User: A tryptophan sits on one of the helices of this target, a HAD family phosphatase from a Planctomycetaceae bacterium, and a 78-residue minibinder is set against it.

Target sequence: MSRPVRQSSFGGQTENQRGKQLKRTQPMNQTPEFIFFDLGKVLLEYDFSIAEKRLNALTGLDGKAVMDATLAQATPICEAIETDRMSSRELYLWVIENFGMTLAQEEFEAAHRDIFSPMTDSWEMIKDLKAAGIRMGILSNICRVHWDFCVSRFPELFQYFDVPLSSVELKARKPGREVYLRAAERAGTDPSKILFFDDRPENIEGAKNAGFDAVLFTDARDARSALQTRGLLRS

Starting binder: MSRAERARRRAREIYEELSRRGISSDEEAYEIFEEYYERSGNLMFGAAVWLLAFALLRGDRELVENAVRHIERVLESM

Structure prediction before any mutation:
Amino acid sequence: MSRPVRQSSFGGQTENQRGKQLKRTQPMNQTPEFIFFDLGKVLLEYDFSIAEKRLNALTGLDGKAVMDATLAQATPICEAIETDRMSSRELYLWVIENFGMTLAQEEFEAAHRDIFSPMTDSWEMIKDLKAAGIRMGILSNICRVHWDFCVSRFPELFQYFDVPLSSVELKARKPGREVYLRAAERAGTDPSKILFFDDRPENIEGAKNAGFDAVLFTDARDARSALQTRGLLRS
Amino acid sequence: MSRAERARRRAREIYEELSRRGISSDEEAYEIFEEYYERSGNLMFGAAVWLLAFALLRGDRELVENAVRHIERVLESM
């Protein structure tokens, strides 16, 4: 198991080489003490076409149009539901009104929430980090229905996280600065000591602007390399 | 003129304005949201006008009609 410890400067020999503190482009980030992970496309795959097909089958209507307007893309409706500015009931009624659906609310929600599946290599990485004693959280732009479903459906993933956070709970979403500052507060950790993984470049830029160290997630192998470079996992 | 009549007239005017713009992308539709939200200070009104832009972009005739009625109802409640 890797030690998240880099070679300590214990023993005064390394300090006497200090010479000059860095003056220019040195990142102000320190060795990470906490890691936040995005949920979607980092820890869980998801596929809105599953929801689209279910809605088509249940209603005979255009499920893709419904999903594209509401949950599958960063629309004003998606942003409202993900920040608790629109409730799940309000979203349902809005869809009924504007698309002419005849479903009950539970039928609508059941159709769109079970679209997630594990990213196994990421879960193994999370287990290794937990075994190394690293504190971790989730920071997800997500609606309440999907968040609650994921928490209940994947307890074997969520058990590893000290601070699982949703945009709906924080009432703010990535890449806005406020969500990162609220996440740091919930982690009890200075932004300069937080490492963040997300698959979206704009969310990475937002995290850096808020003072986090941040790495674009492509797959678990590349994420492990970034962790090893930072001394959080062994080679 | 009644509140309902004023709302209906204004919703039609918004429809005509968006039709003239010739919205060609989801990014342009989102800019419509920002414009109407900022001018009104009302999230649901901005979103209602956005839905009309979304529907026009996709050529969804039925959704356009629904969106215009939705704008009317939102305006009436304002």

What lies around that tryptophan?

Reply: The target's Trp94 shares a helix with Glu97, Asn98 and Phe99. The site also includes Pro76, Ile77 and Glu79, and a loop bearing Arg85 and Met86. All structures and binding outcomes here are computed predictions, not measurements.

User: The starting binder is the running best. Its Leu43, in helix 3, rests against the target's Arg85. Will the target be bound less tightly after Leu43 to Val?

Reply: Yes, far less tightly, the prediction says. Valine meets the target's Met86 instead, and the binder shifts, pulling its Phe54 off the target's Asp68 and Ala69. The shorter, branched side chain may seat the helix differently.

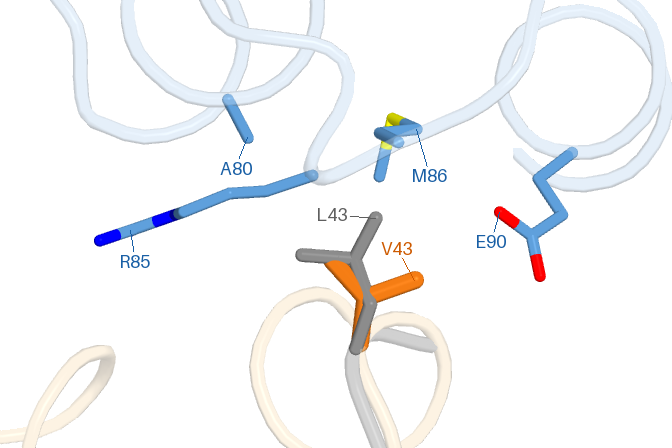
Leu43 to Val near the target's Arg85 and Met86, old binder overlaid on the new pose, with the old side chain gray, the new orange and target residues blue. The close-ups each come from a single predicted structure, whose polar contacts are dashed; the description keeps to bonds found in a majority of the models.

User: The binder's Asp26 grazes the target's Gln73, while its Trp50 lies against Ala69, Thr75, Pro76, Ile77 and Trp94. How's binding affected by Asp26 to Asn with Trp50 to Tyr?

Reply: Very negatively, in the model. Asn26 still grazes Gln73, but Tyr50 misses Ala69 and Trp94. The smaller ring probably cannot span this patch, though neither replacement is tested alone.

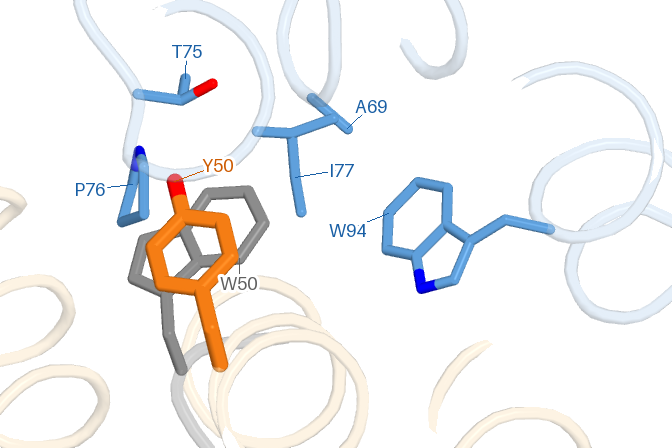
Trp50 to Tyr with the target's Ala69, Thr75, Pro76, Ile77 and Trp94.

User: In binder helix 2, Phe33 covers the target's Pro76. Does Phe33 to Asn bring about stronger binding than the running best's?

Reply: No, predicted binding weakens sharply. No reliable placement emerges, so new contacts are unknown. A small polar amide is plausibly a poor partner for proline's nonpolar ring.

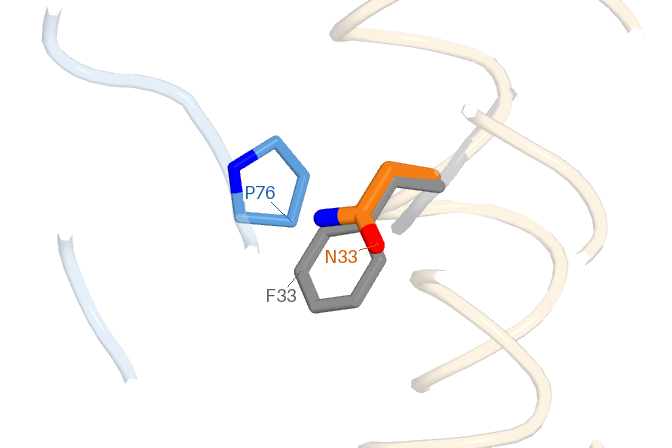
Phe33 to Asn beside the target's Pro76.

User: What's Leu43 to Val likely to do together with Ala67 to Gly? The binder's Leu43 contacts the target's Arg85, and its Ala67 skims Asn98.

Reply: Likely diminish binding greatly. Val43 touches Arg85 and Met86, Gly67 has no lasting contact, and the binder again slides off the target's Ala69. Valine alone does similar damage, so glycine need not be responsible.

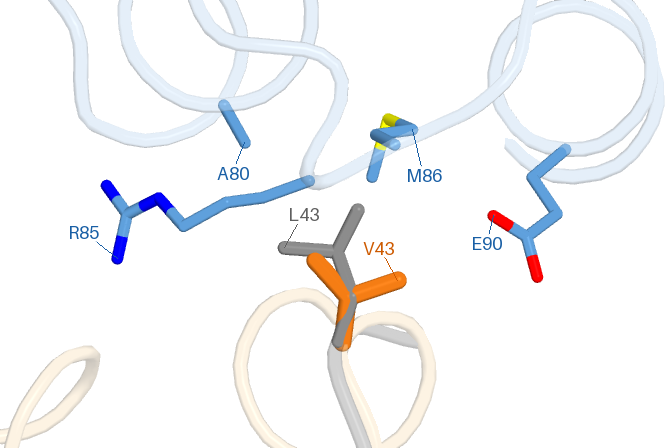
Leu43 to Val near the target's Arg85 and Met86, old binder overlaid on the new pose.

User: The binder's Phe33 meets the target's Pro76, and its Arg58 brushes Gln73. Comment on whether Phe33 to Tyr with Arg58 to Glu favours or disfavours binding.

Reply: The pair strongly disfavours predicted binding, and the model cannot place this variant with confidence. Either the added hydroxyl or the reversed charge could be responsible.

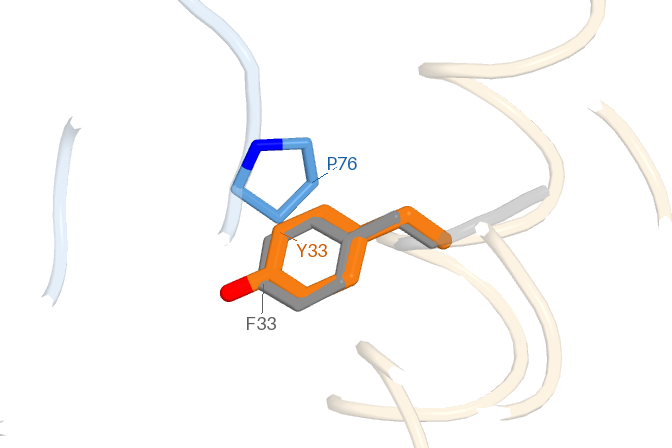
Phe33 to Tyr beside the target's Pro76, the variant overlaid on the earlier pose.

User: Arg73, in binder helix 4, forms a salt bridge with the target's Glu97. Will the target be bound less tightly after Arg73 to His?

Reply: Yes, less tightly, as modelled. Histidine hardly reaches Glu97, and the binder's His70 loses its hydrogen bond to the target's Trp94. Being shorter and mostly uncharged, histidine probably cannot sustain the bridge.

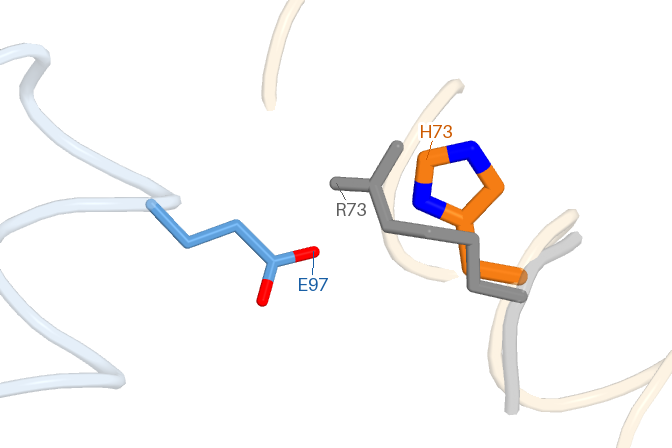
Arg73 to His beside the target's Glu97.

User: The binder's Leu63 leans on the target's Phe99. How's binding affected by Leu63 to Phe?

Reply: Very negatively, by prediction, with no dependable pose. A rigid ring may be too bulky here, but there are no contacts to confirm that.

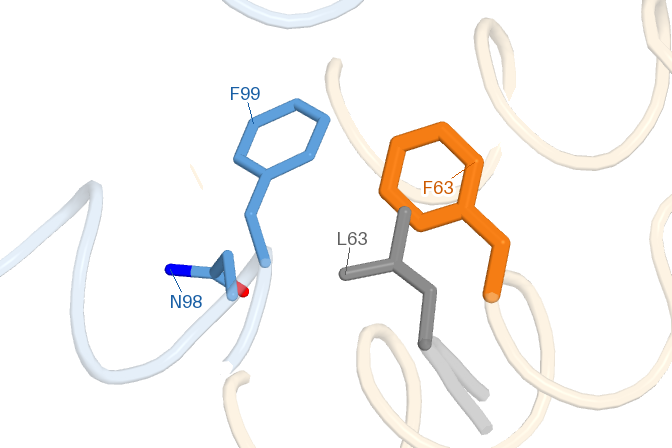
Leu63 to Phe near the target's Asn98 and Phe99.

User: The binder's Tyr37 just reaches the target's Arg85, and its Ala47 just reaches Ile77. Does Tyr37 to Glu with Ala47 to Leu bring about stronger binding?

Reply: Yes, much stronger binding is predicted, and this variant becomes the running best. Glu37 forms a salt bridge with Arg85, while Leu47 nestles against the target's Pro76, Ile77 and Met86. Charge pairing and a filled nonpolar gap could both help, and their shares cannot be separated.

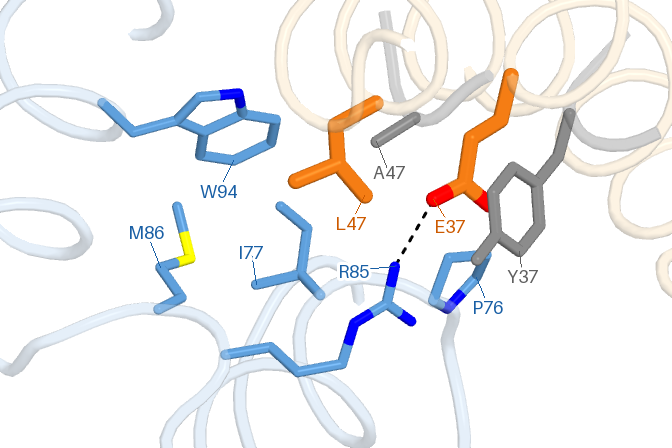
Ala47 to Leu and Tyr37 to Glu with the target's Pro76, Ile77, Arg85, Met86 and Trp94.

User: The binder's Tyr30 touches the target's Pro76 and hydrogen-bonds to Glu79, and its Glu37 now pairs with Arg85. What's Tyr30 to Asn with Glu37 to Phe likely to do?

Reply: Likely diminish binding a great deal. Asn30 keeps only Pro76, and Phe37 finds no stable partner. Losing both polar links probably contributes.

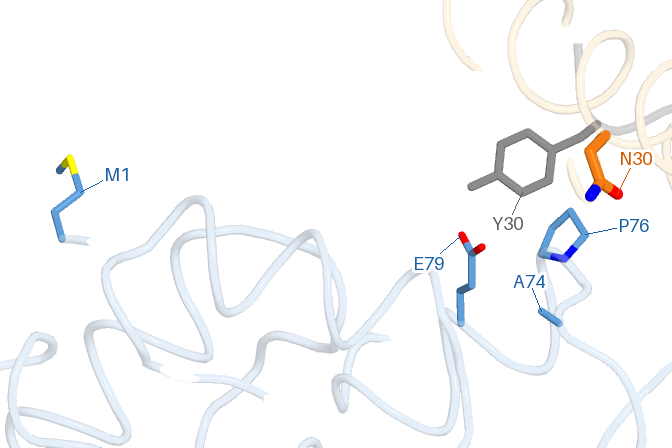
Tyr30 to Asn near the target's Ala74, Pro76 and Glu79.

User: Neither Arg39 nor Glu62 of the binder keeps contact with the target. Comment on whether Arg39 to Glu with Glu62 to Arg favours or disfavours binding.

Reply: It favours binding in the model, and both replacements join the running best. Neither new residue engages the target, and the binder's His70 loses a hydrogen bond to the target's Asn98, so the contacts don't explain the gain.

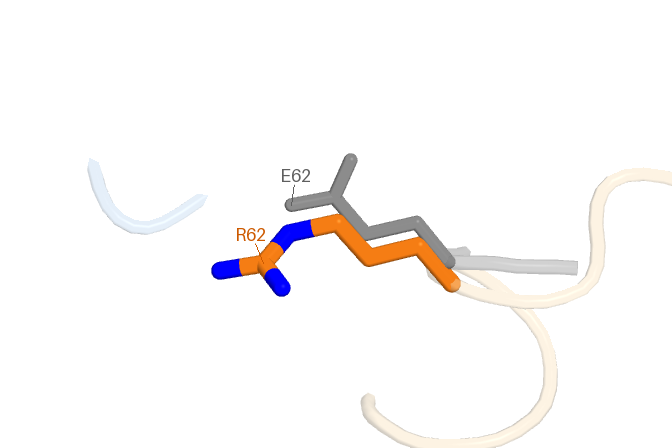
Glu62 to Arg on the binder, with no target residue close enough to draw.

User: Leu51, in binder helix 3, presses against the target's Trp94 and Asn98. Will the target be bound less tightly after Leu51 to Gly?

Reply: No, more tightly, according to the prediction, making this the running best. Glycine scarcely touches either residue, but the binder's Leu47 gains a backbone hydrogen bond to Trp94, and its His70 settles against Trp94 and bonds to Asn98 rather than Glu97. Removing the side chain seems to let the helices approach more closely.

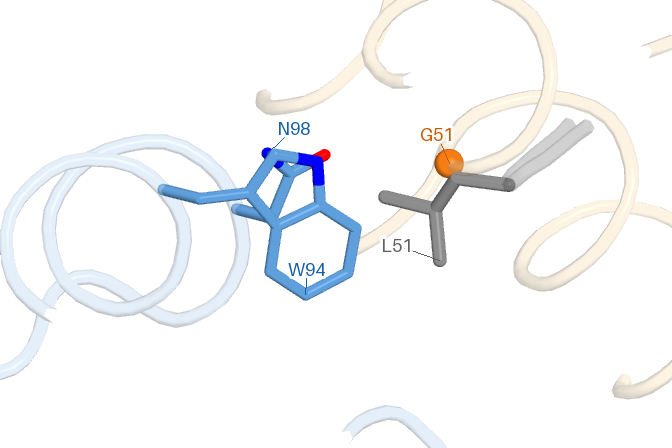
Leu51 to Gly facing the target's Trp94 and Asn98.

User: The binder's Tyr30 contacts the target's Pro76 and Glu79, and its Arg73 pairs with Glu97. How's binding affected by Tyr30 to Arg with Arg73 to Trp?

Reply: It isn't, really, in the prediction, so the running best stands. Arg30 keeps Pro76, forms a salt bridge with Glu79 and hydrogen-bonds to the backbone of the target's Ala74. Trp73 makes no lasting contact. One bridge may offset the loss of the other.

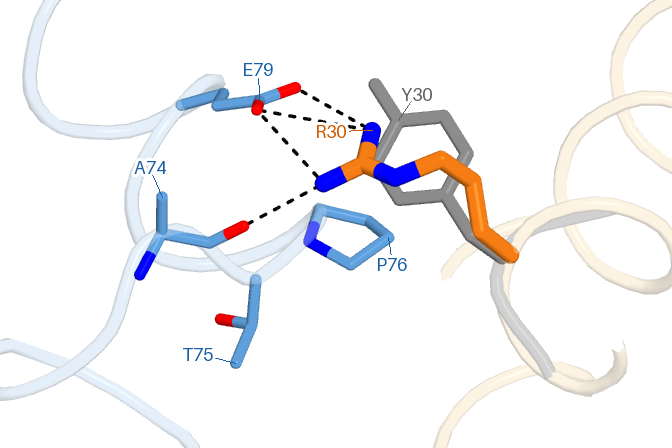
Tyr30 to Arg near the target's Ala74, Pro76 and Glu79.

User: The binder's Gly51 skims the target's Trp94 and Asn98, while its His70 touches Trp94 and Glu97 and bonds to Asn98. Does Gly51 to Lys with His70 to Leu bring about stronger binding?

Reply: No, modelled binding weakens greatly. Lys51 meets Trp94, Leu70 disengages, and the binder shifts, breaking the bridge to the target's Arg85. Crowding at 51 and the lost hydrogen bond are both plausible causes.

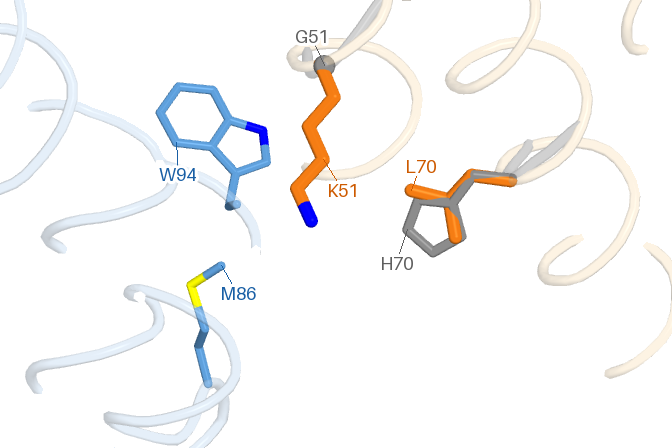
His70 to Leu and Gly51 to Lys with the target's Met86 and Trp94, old binder overlaid on the new pose.

User: What's Leu43 to Trp with Trp50 to Met likely to do? The binder's Leu43 borders the target's Arg85, and its Trp50 stretches from Ala69 across Pro76 to Trp94.

Reply: Likely diminish binding severely. Trp43 adds the target's Ala80 and Met86, but Met50 retains only Pro76 and Ile77, and the links to Glu79 and Arg85's salt bridge disappear. Methionine probably covers too little, though bulk at 43 may also interfere.

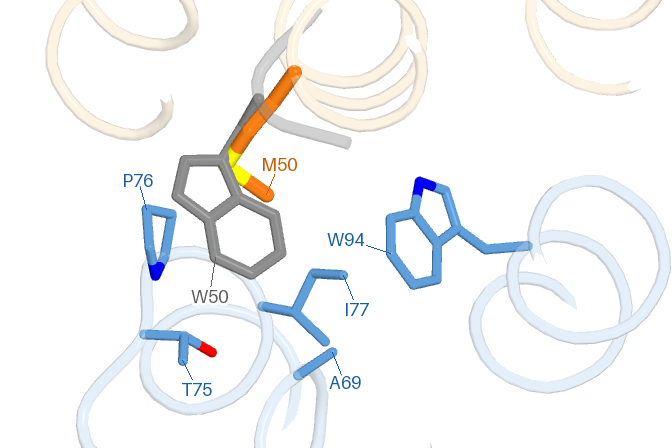
Trp50 to Met with the target's Ala69, Thr75, Pro76, Ile77 and Trp94.

User: The binder's Phe54 rests on the target's Ala69. Comment on whether Phe54 to Leu favours or disfavours binding.

Reply: It does neither in the model, and the running best is unchanged. Leucine only grazes Ala69, while the binder's Tyr30 and Leu43 pick up contacts elsewhere. The ring appears dispensable.

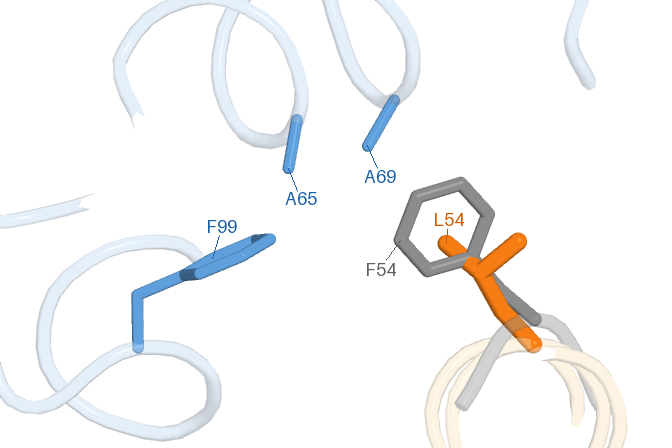
Phe54 to Leu near the target's Ala65, Ala69 and Phe99.

User: The binder's Phe33 covers the target's Pro76, and its Gly51 faces Trp94 and Asn98. Will the target be bound less tightly after Phe33 to Met with Gly51 to Pro?

Reply: Yes, much less tightly, as computed. Met33 keeps Pro76 and Pro51 contacts Trp94 and Asn98, but the binder's Phe54 leaves the target's Ala69. Proline may distort helix 3, although methionine could share the blame.

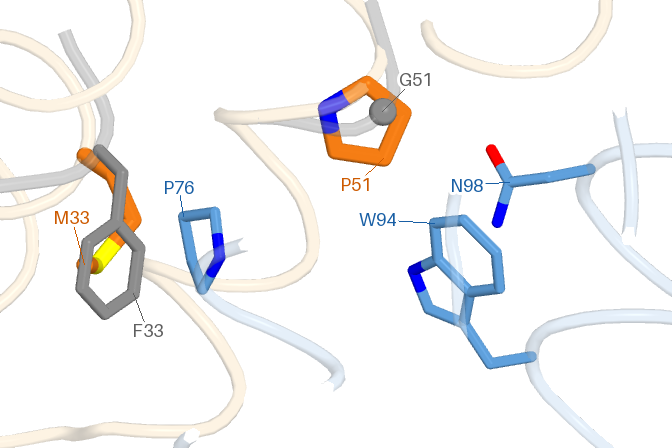
Gly51 to Pro and Phe33 to Met with the target's Pro76, Trp94 and Asn98.

User: How's binding affected by Gly51 to Asn alone, where the binder's glycine lightly touches the target's Trp94 and Asn98?

Reply: Very negatively, the model predicts. Asparagine contacts both and hydrogen-bonds to Asn98, yet the binder's Leu47 loses its backbone bond to Trp94. As with leucine, lysine and proline, the side chain seems to obstruct a close fit.

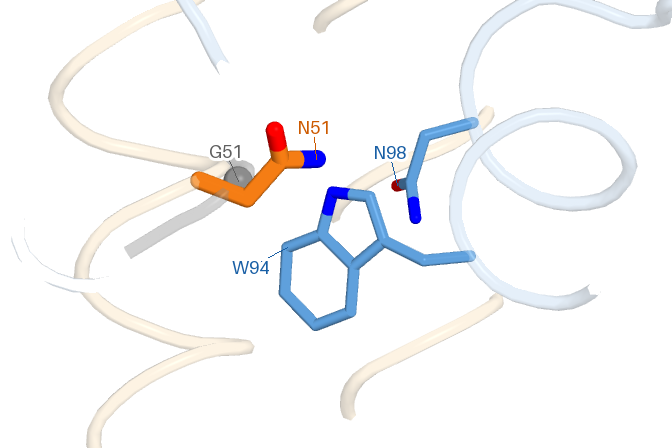
Gly51 to Asn facing the target's Trp94 and Asn98.

User: The binder's Tyr30 meets the target's Pro76 and Glu79, and its Met44 meets Met86 and Glu90. Does Tyr30 to Met with Met44 to Lys bring about stronger binding?

Reply: No; predicted binding roughly matches the running best, which stays. Met30 holds only Pro76, and Lys44 has no settled contact. This suggests the Glu79 bond and the Met44 contacts are expendable.

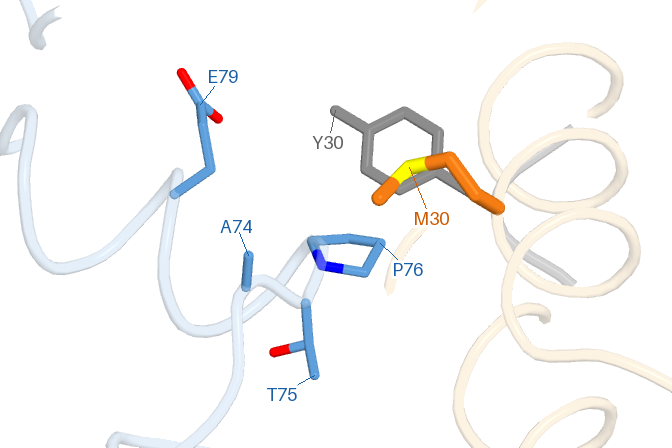
Tyr30 to Met near the target's Pro76 and Glu79.

User: Which design is best overall, and what does this target want?

Reply: The best carries Tyr37 to Glu, Arg39 to Glu, Ala47 to Leu, Leu51 to Gly and Glu62 to Arg. It is predicted to bind far better than the start, with a confidently modelled interface.

Final binder: MSRAERARRRAREIYEELSRRGISSDEEAYEIFEEYEEESGNLMFGLAVWGLAFALLRGDRRLVENAVRHIERVLESM

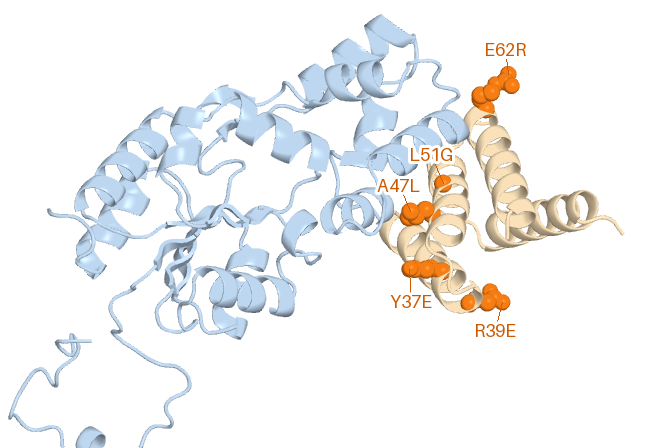
The final complex, target pale blue and binder pale orange, with side chains changed from the start as orange spheres.

The predictions favour a nonpolar centre on the binder: Phe33, Leu47 and a broad Trp50 around the target's Pro76 and Ile77, with Gly51 leaving room for the target's Trp94. At the edges, they favour the binder's Glu37 opposite Arg85, His70 beside Asn98 and Arg73 opposite Glu97, with leucines at 43 and 63. Support for positions 37, 47, 50 and 70 comes only from paired replacements, and the benefit of the charge swaps at 39 and 62 is unexplained.

Binder positions 30, 44 and 54 look more tolerant. The predictions argue against side chains at 51, smaller residues at 50, asparagine at 33, valine at 43, phenylalanine at 63 and histidine at 73.